Nanobody design against a DUF4158 domain-containing protein

The target was a DUF4158 domain-containing protein from Paraburkholderia heleia.

Target sequence: MQAEADTHTPDRSHRLSIFTRQEIDDLYGLPRFSDEDRLTYFELDKPESRAIRARTVPIAVHVALQLGYFRAKRQFFDYELEAVQDDLQYIVLRGIVSP

Starting nanobody, numbered sequentially along the chain: EVQLVESGGGLVQAGGSLRLSCAASGFTLSNYITTWYRQAPGKEREWVAAIILPSITFYADSVKGRFTISRDNSKNTVYLQMNSLKPEDTAVYYCNVMKIGSIRRGDDYWGQGTQVTVSS

Predicted complex (target, then binder):
């Protein structure tokens, strides 16, 4: 399956209909991070870490996740806690959301 | 209608134990992060413990090893087991629930609080 993610397809476009559901999810859906992706996208510099650590736990968790997702796909995502469980565990293990 | 009710507070001697409950109705706690706070007279409200998922819990340094937060989804209730209580733990304890995961921040809800008094 070839294709491009194409928000600029001309007036005769049905090209998004040729993508599989998996390909659409890969391009536009909530990132499915590997361990290497988590290392890359949840990296915080000192000002970011300080700002996040100053927040309550719920807000700190939310900001850390959304920052990583924005770095990966340049958008923010709605998510359910269970769907992002592995990312949450990574953030907690790395001390990004500090007690 | 959404309701959040704390219970289990009371008077206890130092070294004793209490279990606080935070019971929710009108929504499902498993979709929320639950945080316990406490406020002693004349002090700022302070964070105590939080539960995100059954395996992901957090504690303030002042309560680590003494307090345990847990959730029973079948009863839609979060618990705070408080052991080895000290007079410094005397406060009104509040539970807060916040749903996260929306691009728009959701509201949080607070219970009315439950008094814990630890006598020396």
């Amino acid at each position: 399956m070839q294709a491009e993610a194409d928000t600029h397809t001309p007036d005769r476009s049905h090209r998004l209909s040729i993508f599989t559901r998996q390909e659409i999810d890969d391009l536009y859906g909530l990132p499915r991070f590997s361990d290497e992706d988590r290392l890359t996208y949840f990296e915080l510099d000192k000002p970011e870490s300080r700002a996040i650590r100053a927040r309550t736990v719920p807000i700190a968790v939310h900001v850390a996740l959304q920052l990583g997702y924005f770095r990966a796909k340049r958008q923010f995502f709605d998510y359910e806690l269970e769907a992002v469980q592995d990312d949450l565990q990574y953030i907690v293990l790395r001390g990004i959301v500090s007690p | 209608e959404v309701q959040l009710v704390e219970s289990g507070g009371g008077l206890v001697q130092a070294g004793g134990s209490l279990r606080l409950s935070c019971a929710a109705s009108g929504f499902t706690l498993s979709n929320y992060i639950t945080t316990w706070y406490r406020q002693a007279p004349g002090k700022e409200r302070e964070w105590v413990a939080a539960i995100i998922l059954p395996s992901i819990t957090f504690y303030a340094d002042s309560v680590k090893g003494r307090f345990t937060i847990s959730r029973d989804n079948s009863k839609n209730t979060v618990y705070l087991q408080m052991n080895s209580l000290k007079p410094e733990d005397t406060a009104v304890y509040y539970c807060n629930v916040m749903k996260i995961g929306s691009i728009r921040r959701g509201d949080d809800y607070w219970g009315q609080g439950t008094q814990v008094t630890v006598s020396s």

All structures and outcomes below were predicted by computation, and none was checked by experiment.

1. The first variant carried p.Ile33Thr + p.Ile100Leu. It was predicted to bind more weakly than the starting design, which remained the incumbent. In the binder's CDR1, Thr33 still met target Pro58, though with a more polar side chain. In CDR3, Ile100 had nestled among target Pro58, Val61, His62, Tyr79 and Leu81, whereas leucine reached only Pro58 and Leu81. Binder Met98 also left Pro58. Either swap could have been responsible.

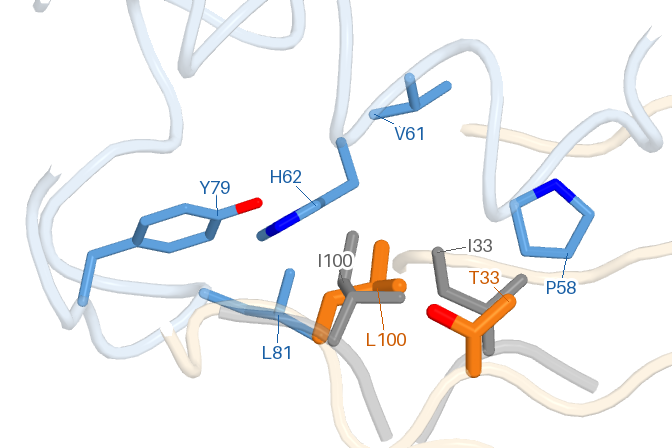
The swaps p.Ile33Thr + p.Ile100Leu near target Pro58, Val61, His62, Tyr79 and Leu81, with old side chains gray, new ones orange and target residues blue. These views use one predicted model apiece and draw its polar contacts as dashes; the description keeps to bonds found in a majority of the models.

2. With p.Asn31Val + p.Ile100Leu, predicted binding deteriorated sharply, and the variant was dropped. Binder Asn31, in CDR1, had only grazed target Glu80 and Leu81, and valine offered no polar group to that acidic edge. The variant could not be placed reliably on the target, so its contacts were unknown. Leu100 had now appeared in two weaker variants, though never alone.

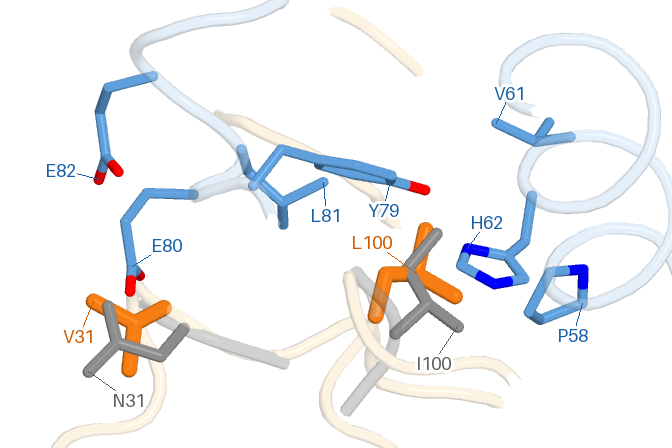
The swaps p.Asn31Val + p.Ile100Leu with target Pro58, His62, Tyr79, Glu80 and Leu81.

3. Modelled binding after p.Tyr32His + p.Ile52Glu was greatly reduced, and neither swap was kept. No trustworthy complex emerged. Binder Tyr32 had scarcely reached target Leu81, but Ile52, in CDR2, had rested against target Leu81 and Leu88. Burying a carboxylate among leucines costs it its hydration, which made Glu52 the likelier cause.

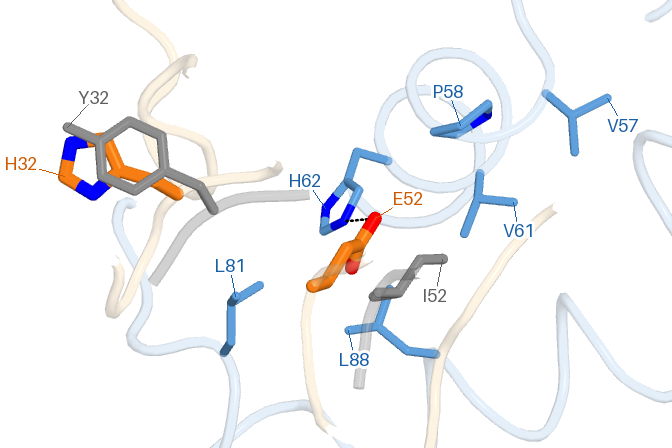
The swaps p.Tyr32His + p.Ile52Glu with target Val57, Pro58, Val61, Leu81 and Leu88.

4. The next variant, p.Ile33Arg + p.Phe58Leu, was expected to bind far more weakly than the incumbent and was discarded. Its position on the target was uncertain. Binder Phe58, in CDR2, had covered target Val57, Val92 and Val97, and leucine at least preserved its nonpolar character. Arginine put a long, charged side chain where Ile33 had met target Pro58, plausibly the greater disturbance.

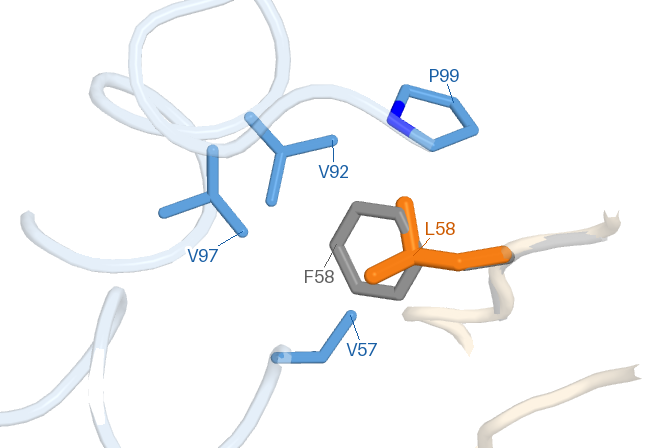
The swap p.Phe58Leu, laid onto the earlier design's pose, with target Val57, Val92, Val97 and Pro99.

5. For p.Tyr32Arg + p.Gly101Arg, predicted binding fell steeply, so the starting design stood. Again the model found no dependable arrangement. Binder Tyr32 had been peripheral, but the backbone of Gly101, in CDR3, had hydrogen-bonded to target His62 and to the backbone of target Tyr79. Glycine allows close approach and unusual backbone angles, and arginine may have prevented both, although the swaps were not separated.

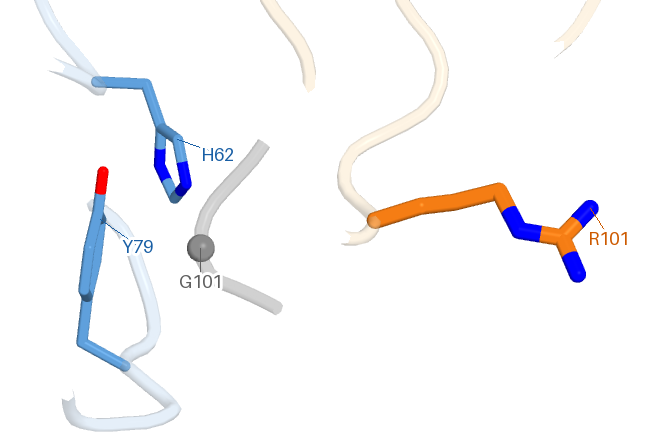
The swap p.Gly101Arg, laid onto the earlier design's pose, with target His62 and Tyr79.

6. After p.Met98His + p.Ile100Val, computed binding improved, and this variant became the incumbent. In CDR3, His98 lay against target Pro58 as methionine had. Val100 retained target Pro58 and Leu81 but gave up Val61, His62 and Tyr79, just as Leu100 had in variant 1, so those losses did not explain either result. Binder Asn31 gained hydrogen bonds to target Glu80 and the Leu81 backbone. The smaller valine may have let the binder settle differently, but neither swap was tested alone.

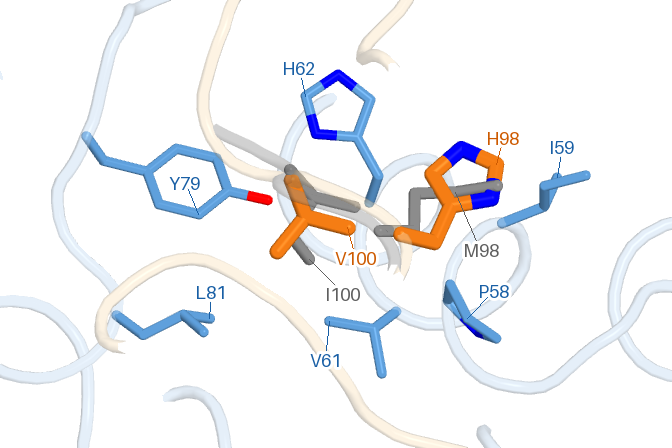
The swaps p.Met98His + p.Ile100Val with target Pro58, Ile59, Val61, His62, Tyr79 and Leu81.

7. The single swap p.Phe58Val gave a binder predicted to bind more strongly than the incumbent, which it replaced. Valine kept the contacts with target Val57, Val92 and Val97 and lost the one with Pro99. The binder's framework residue Trp47 regained target Val57, while its Ile52 and Leu53 lost Leu81 and Leu88, respectively. The gain belonged to this swap, and suggested that a compact nonpolar side chain suited the valine-rich patch better than a ring.

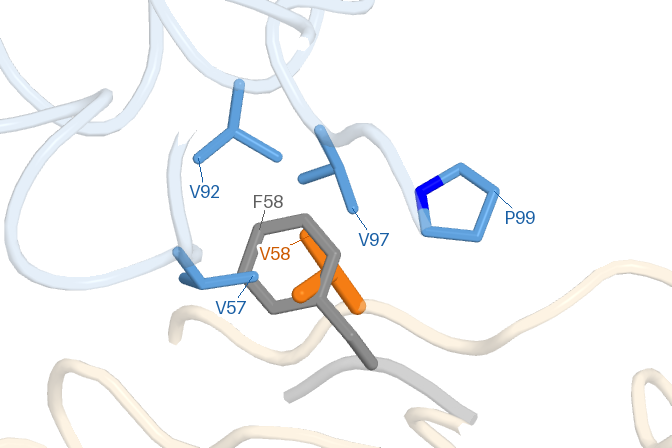
The swap p.Phe58Val with target Val57, Val92, Val97 and Pro99.

8. With p.Ile33Phe + p.Ser102Thr, modelled binding deteriorated markedly, and the pair was rejected. Binder Phe33 spread beyond target Pro58 to Val57, Val61 and Leu81. In CDR3, however, Thr102 lost the backbone hydrogen bond to target His62 and merely brushed Asp78. Binder Trp47 and Ile52 also parted from target Pro99 and Val57, respectively. The ring may have wedged the surfaces apart, so that touching more residues did not mean fitting better.

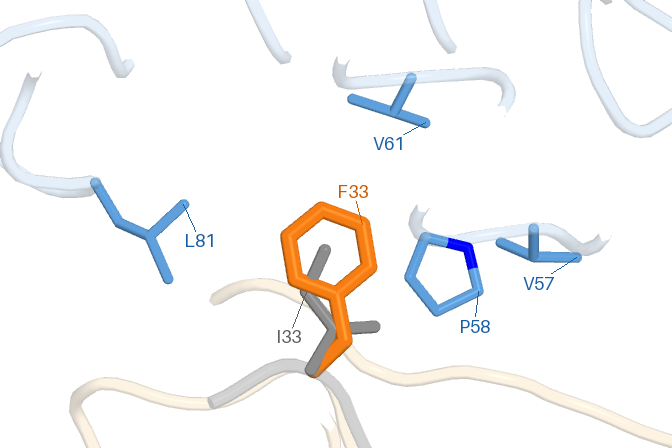
The swap p.Ile33Phe with target Val57, Pro58, Val61 and Leu81.

9. Predicted binding after p.Asn31Lys + p.Asp108Asn was essentially unchanged, and the incumbent was retained. Binder Asn31 had by now drifted to a glancing contact with target Glu80 and Leu81, and lysine came no closer despite its complementary charge. Position 108, in CDR3, had no lasting contact with the target before or after.

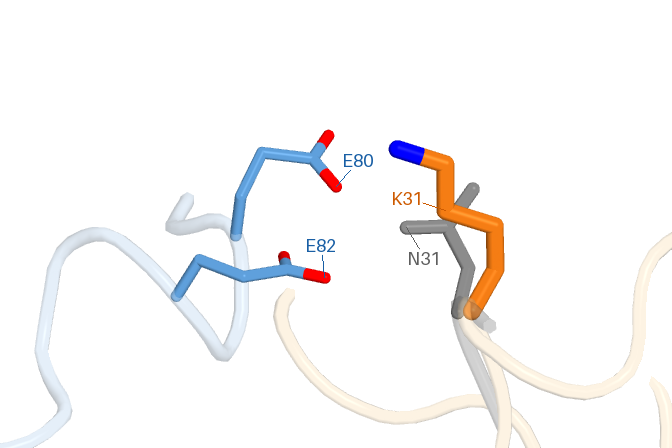
The swap p.Asn31Lys with target Glu80 and Glu82.

10. The variant p.Asn31Lys + p.Ala50Ser was computed to bind more strongly than the incumbent, and both swaps were carried forward. This time binder Lys31 formed a salt bridge with target Glu80. In CDR2, Ser50 sat against target Val57 as alanine had, adding a hydroxyl with little bulk. The salt bridge was an appealing explanation, but the same lysine had brought no gain in variant 9, so the serine or the combination may have mattered.

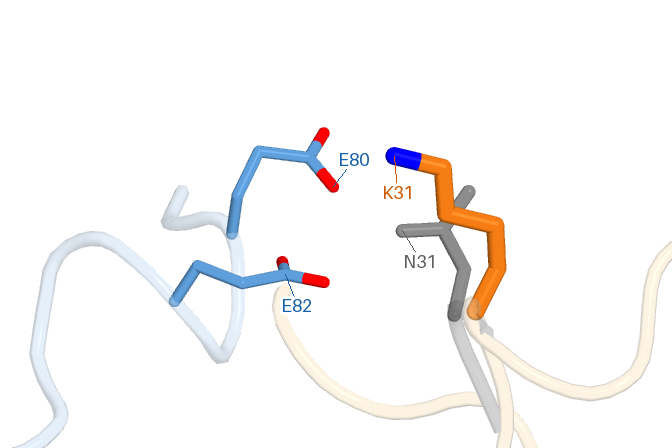
The swap p.Asn31Lys with target Glu80 and Glu82.

11. With p.Ile52Trp alone, predicted binding declined, and the binder kept Ile52. Isoleucine had contacted target Leu88, while tryptophan also reached Val57, Val61 and Val92. Meanwhile the salt bridge from binder Lys31 disappeared, binder Ile33 left target Leu81, and binder Ser50 left target Val57. The indole matched the hydrophobic surroundings but was probably too large, displacing its neighbours.

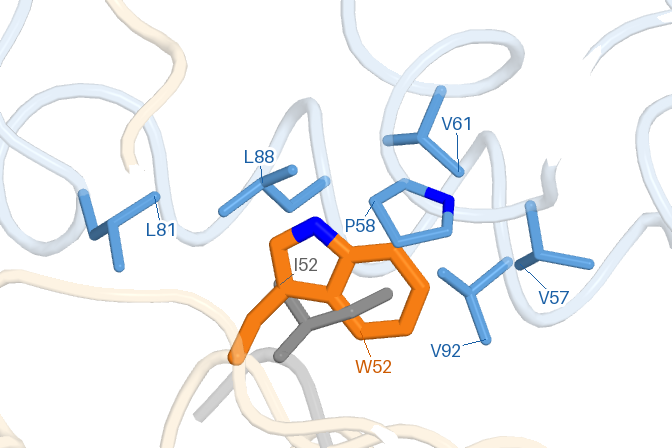
The swap p.Ile52Trp with target Val57, Val61, Leu81, Leu88 and Val92.

12. Modelled binding after p.Lys31Asn + p.His98Met was about the same, so the incumbent stayed. Both swaps restored starting residues. Binder Asn31 gave up the salt bridge to target Glu80, and Met98 touched target Pro58 and Ile59 as histidine had. Unless the effects cancelled, neither Lys31 nor His98 was essential. That pointed indirectly to Val100 and Ser50 as contributors to the earlier gains.

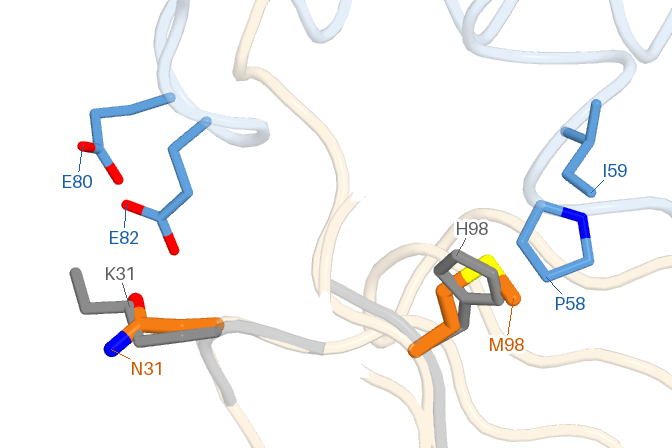
The swaps p.Lys31Asn + p.His98Met with target Pro58, Ile59, Glu80 and Glu82.

13. The variant p.Ile33Leu + p.Ser102Phe was expected to bind more weakly than the incumbent and was set aside. Binder Leu33 added target Val61 to the existing contacts with Pro58 and Leu81. Phe102 preserved the backbone hydrogen bond to target His62, but its ring found no partner. The contacts did not explain the decline; leucine's different branching and an exposed aromatic ring were both possible costs.

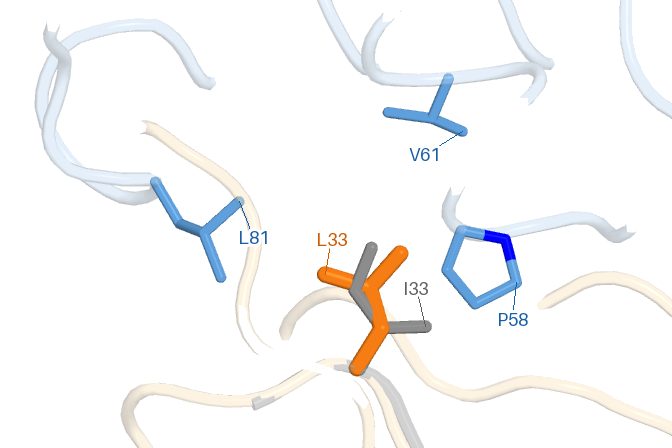
The swap p.Ile33Leu with target Pro58, Val61 and Leu81.

14. For p.Ile33Leu + p.Val58Asp, computed binding deteriorated severely, and neither swap was adopted. Leu33 behaved as before. Binder Val58 had by this stage rested only on target Val92, and aspartate placed a charge against that nonpolar side chain. The Lys31 salt bridge was lost, as was a hydrogen bond from binder Ser55 to target Gln85. The larger drop than in variant 13 suggested that Asp58 was costly.

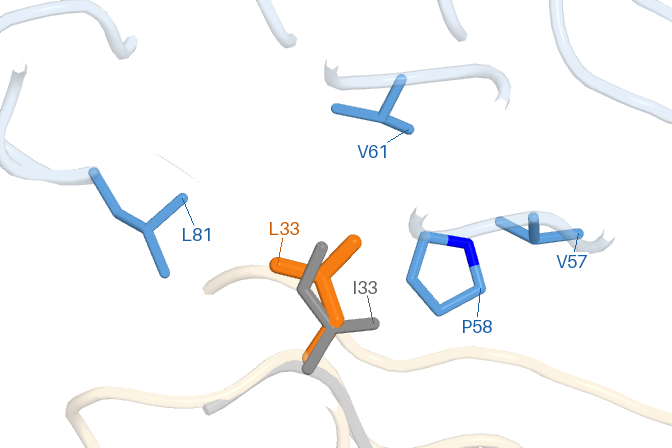
The swap p.Ile33Leu with target Val57, Pro58, Val61 and Leu81.

15. Predicted binding after p.Ser102Lys + p.Ile103Leu held roughly level, leaving the incumbent in place. Binder Lys102 kept the backbone hydrogen bond to target His62 and lay alongside Asp78. Its CDR3 neighbour Leu103 retained target Phe76 and the backbone hydrogen bond to Asp78, but lost Phe77. This stretch seemed to tolerate new side chains when its backbone bonds survived and position 103 stayed hydrophobic, although Phe102 had shown that this was no guarantee.

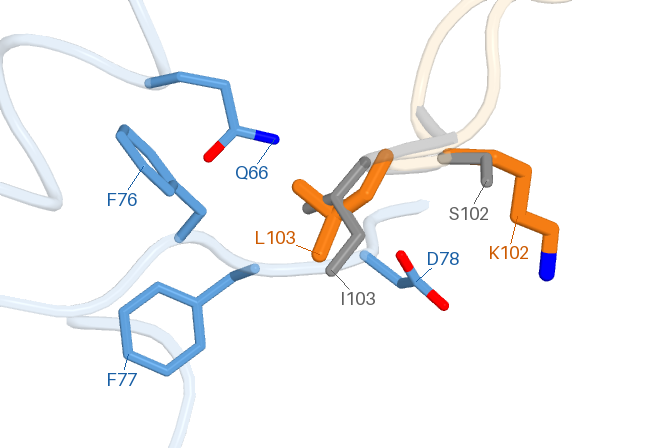
The swaps p.Ser102Lys + p.Ile103Leu with target Gln66, Phe76, Phe77 and Asp78.

16. The variant p.Tyr32Gln + p.Ile33Phe was predicted to bind much more weakly than the incumbent and was not kept. Binder Gln32, like tyrosine, hardly reached target Leu81. Phe33 again extended to target Val61, while the Lys31 salt bridge, the Ser55 hydrogen bond and a contact between binder Val100 and target His62 vanished. A second large loss with Phe33 supported crowding as the cause, though a role for Tyr32 in shaping CDR1 remained possible.

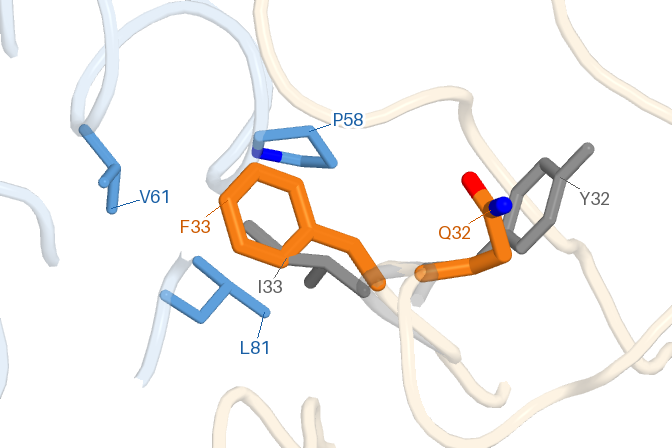
The swaps p.Tyr32Gln + p.Ile33Phe with target Pro58, Val61 and Leu81.

17. With p.Ile33Val alone, modelled binding persisted almost unchanged, and Ile33 was retained. Valine stayed against target Pro58 but no longer reached Leu81, so that contact appeared dispensable. Like isoleucine, valine is nonpolar and branched at the beta carbon. Every other replacement here had lacked at least one of those properties and had occurred in a weaker variant, always alongside a second swap.

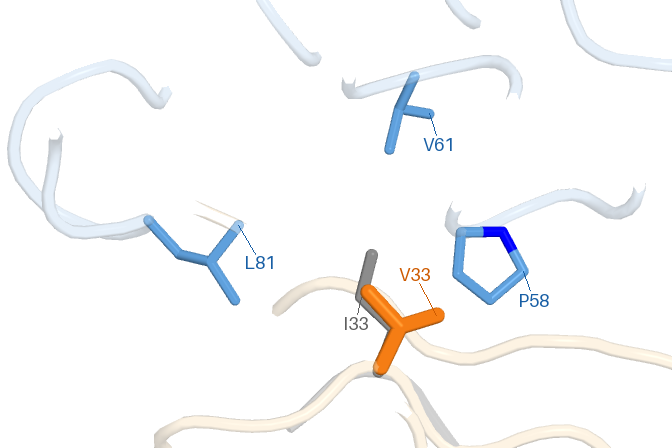
The swap p.Ile33Val with target Pro58, Val61 and Leu81.

18. Computed binding after p.Lys31Tyr + p.Val58Tyr was reduced, and the pair was dropped. Binder Tyr31 lost the salt bridge to target Glu80 and only skimmed Leu81. Binder Tyr58 reached past target Val92 to Val97 and Ser98, hydrogen-bonding to the serine's side chain and backbone. Yet binder Ile33 left target Leu81, and Ser55 lost Gln85. The result agreed with variant 7 in disfavoring a ring at position 58, although Tyr31 may have contributed.

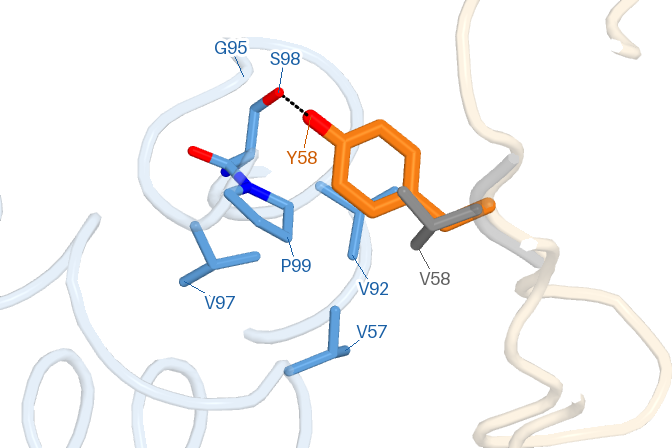
The swap p.Val58Tyr with target Val57, Val92, Val97, Ser98 and Pro99.

19. The variant p.Ser50Arg + p.Ile103Thr was expected to bind far more weakly than the incumbent and was rejected. Binder Thr103 kept isoleucine's contacts with target Phe76, Phe77 and Asp78, and added a hydrogen bond to Asp78. Binder Arg50 still met target Val57, but Trp47 lost both Val57 and Pro99. A bulky cation in a space that had held alanine or serine probably disrupted this nonpolar patch, though threonine may also have suited the phenylalanines less well.

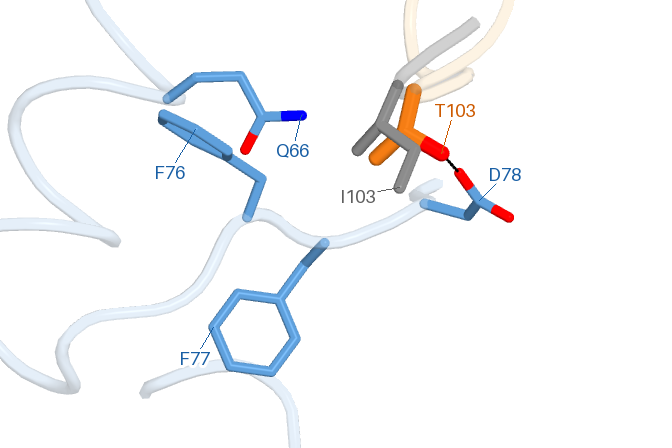
The swap p.Ile103Thr with target Gln66, Phe76, Phe77 and Asp78.

The best design overall was variant 10, which differed from the start by p.Asn31Lys + p.Ala50Ser + p.Phe58Val + p.Met98His + p.Ile100Val. It was predicted to bind far better than the starting nanobody, and its interface was modelled with confidence.

Final sequence: EVQLVESGGGLVQAGGSLRLSCAASGFTLSKYITTWYRQAPGKEREWVASIILPSITVYADSVKGRFTISRDNSKNTVYLQMNSLKPEDTAVYYCNVHKVGSIRRGDDYWGQGTQVTVSS

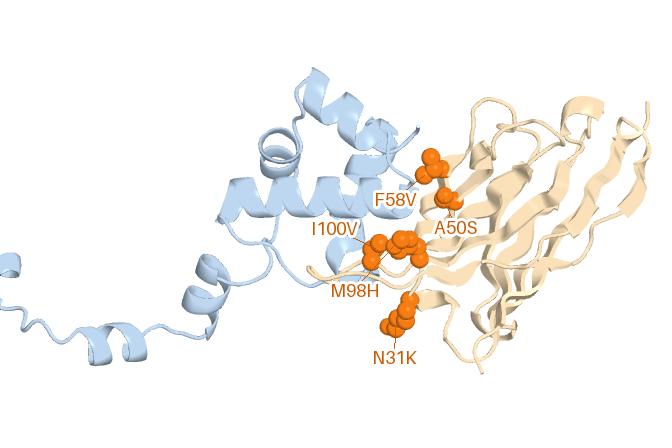
The whole final complex, with the target pale blue, the binder pale orange and the side chains that differ from the start as orange spheres.

For this target, the predictions favored compact, mostly nonpolar side chains against the hydrophobic helical surface. Around target Pro58, that meant isoleucine or valine at binder position 33 and valine at 100, with histidine or methionine at 98. Target Val57 and Pro99 were met by binder Trp47, with a small residue at 50 beside Val57. Along the helix from target Leu81 to Val92, binder Ile52, Leu53, Ile56 and Val58 supplied the packing, and Ser55 hydrogen-bonded to Gln85. Of the adopted swaps, only valine at 58 was shown to help on its own.

At the polar edge, the favored design used the backbone of binder residues 101 to 103 to hydrogen-bond with target Tyr79, His62 and Asp78. It kept glycine at 101, serine at 102 and isoleucine at 103 beside target Phe76 and Phe77, although lysine at 102 with leucine at 103 was tolerated. Binder Lys31 complemented target Glu80, but its salt bridge appeared optional.

The predictions argued against charges at binder positions 33, 50, 52 and 58, against bulk at 101, and against aromatic rings at 33, 52 and 58, though most of this evidence came from paired swaps. Those rings touched more of the target, yet the designs carrying them had weaker predicted binding than their counterparts with smaller branched side chains.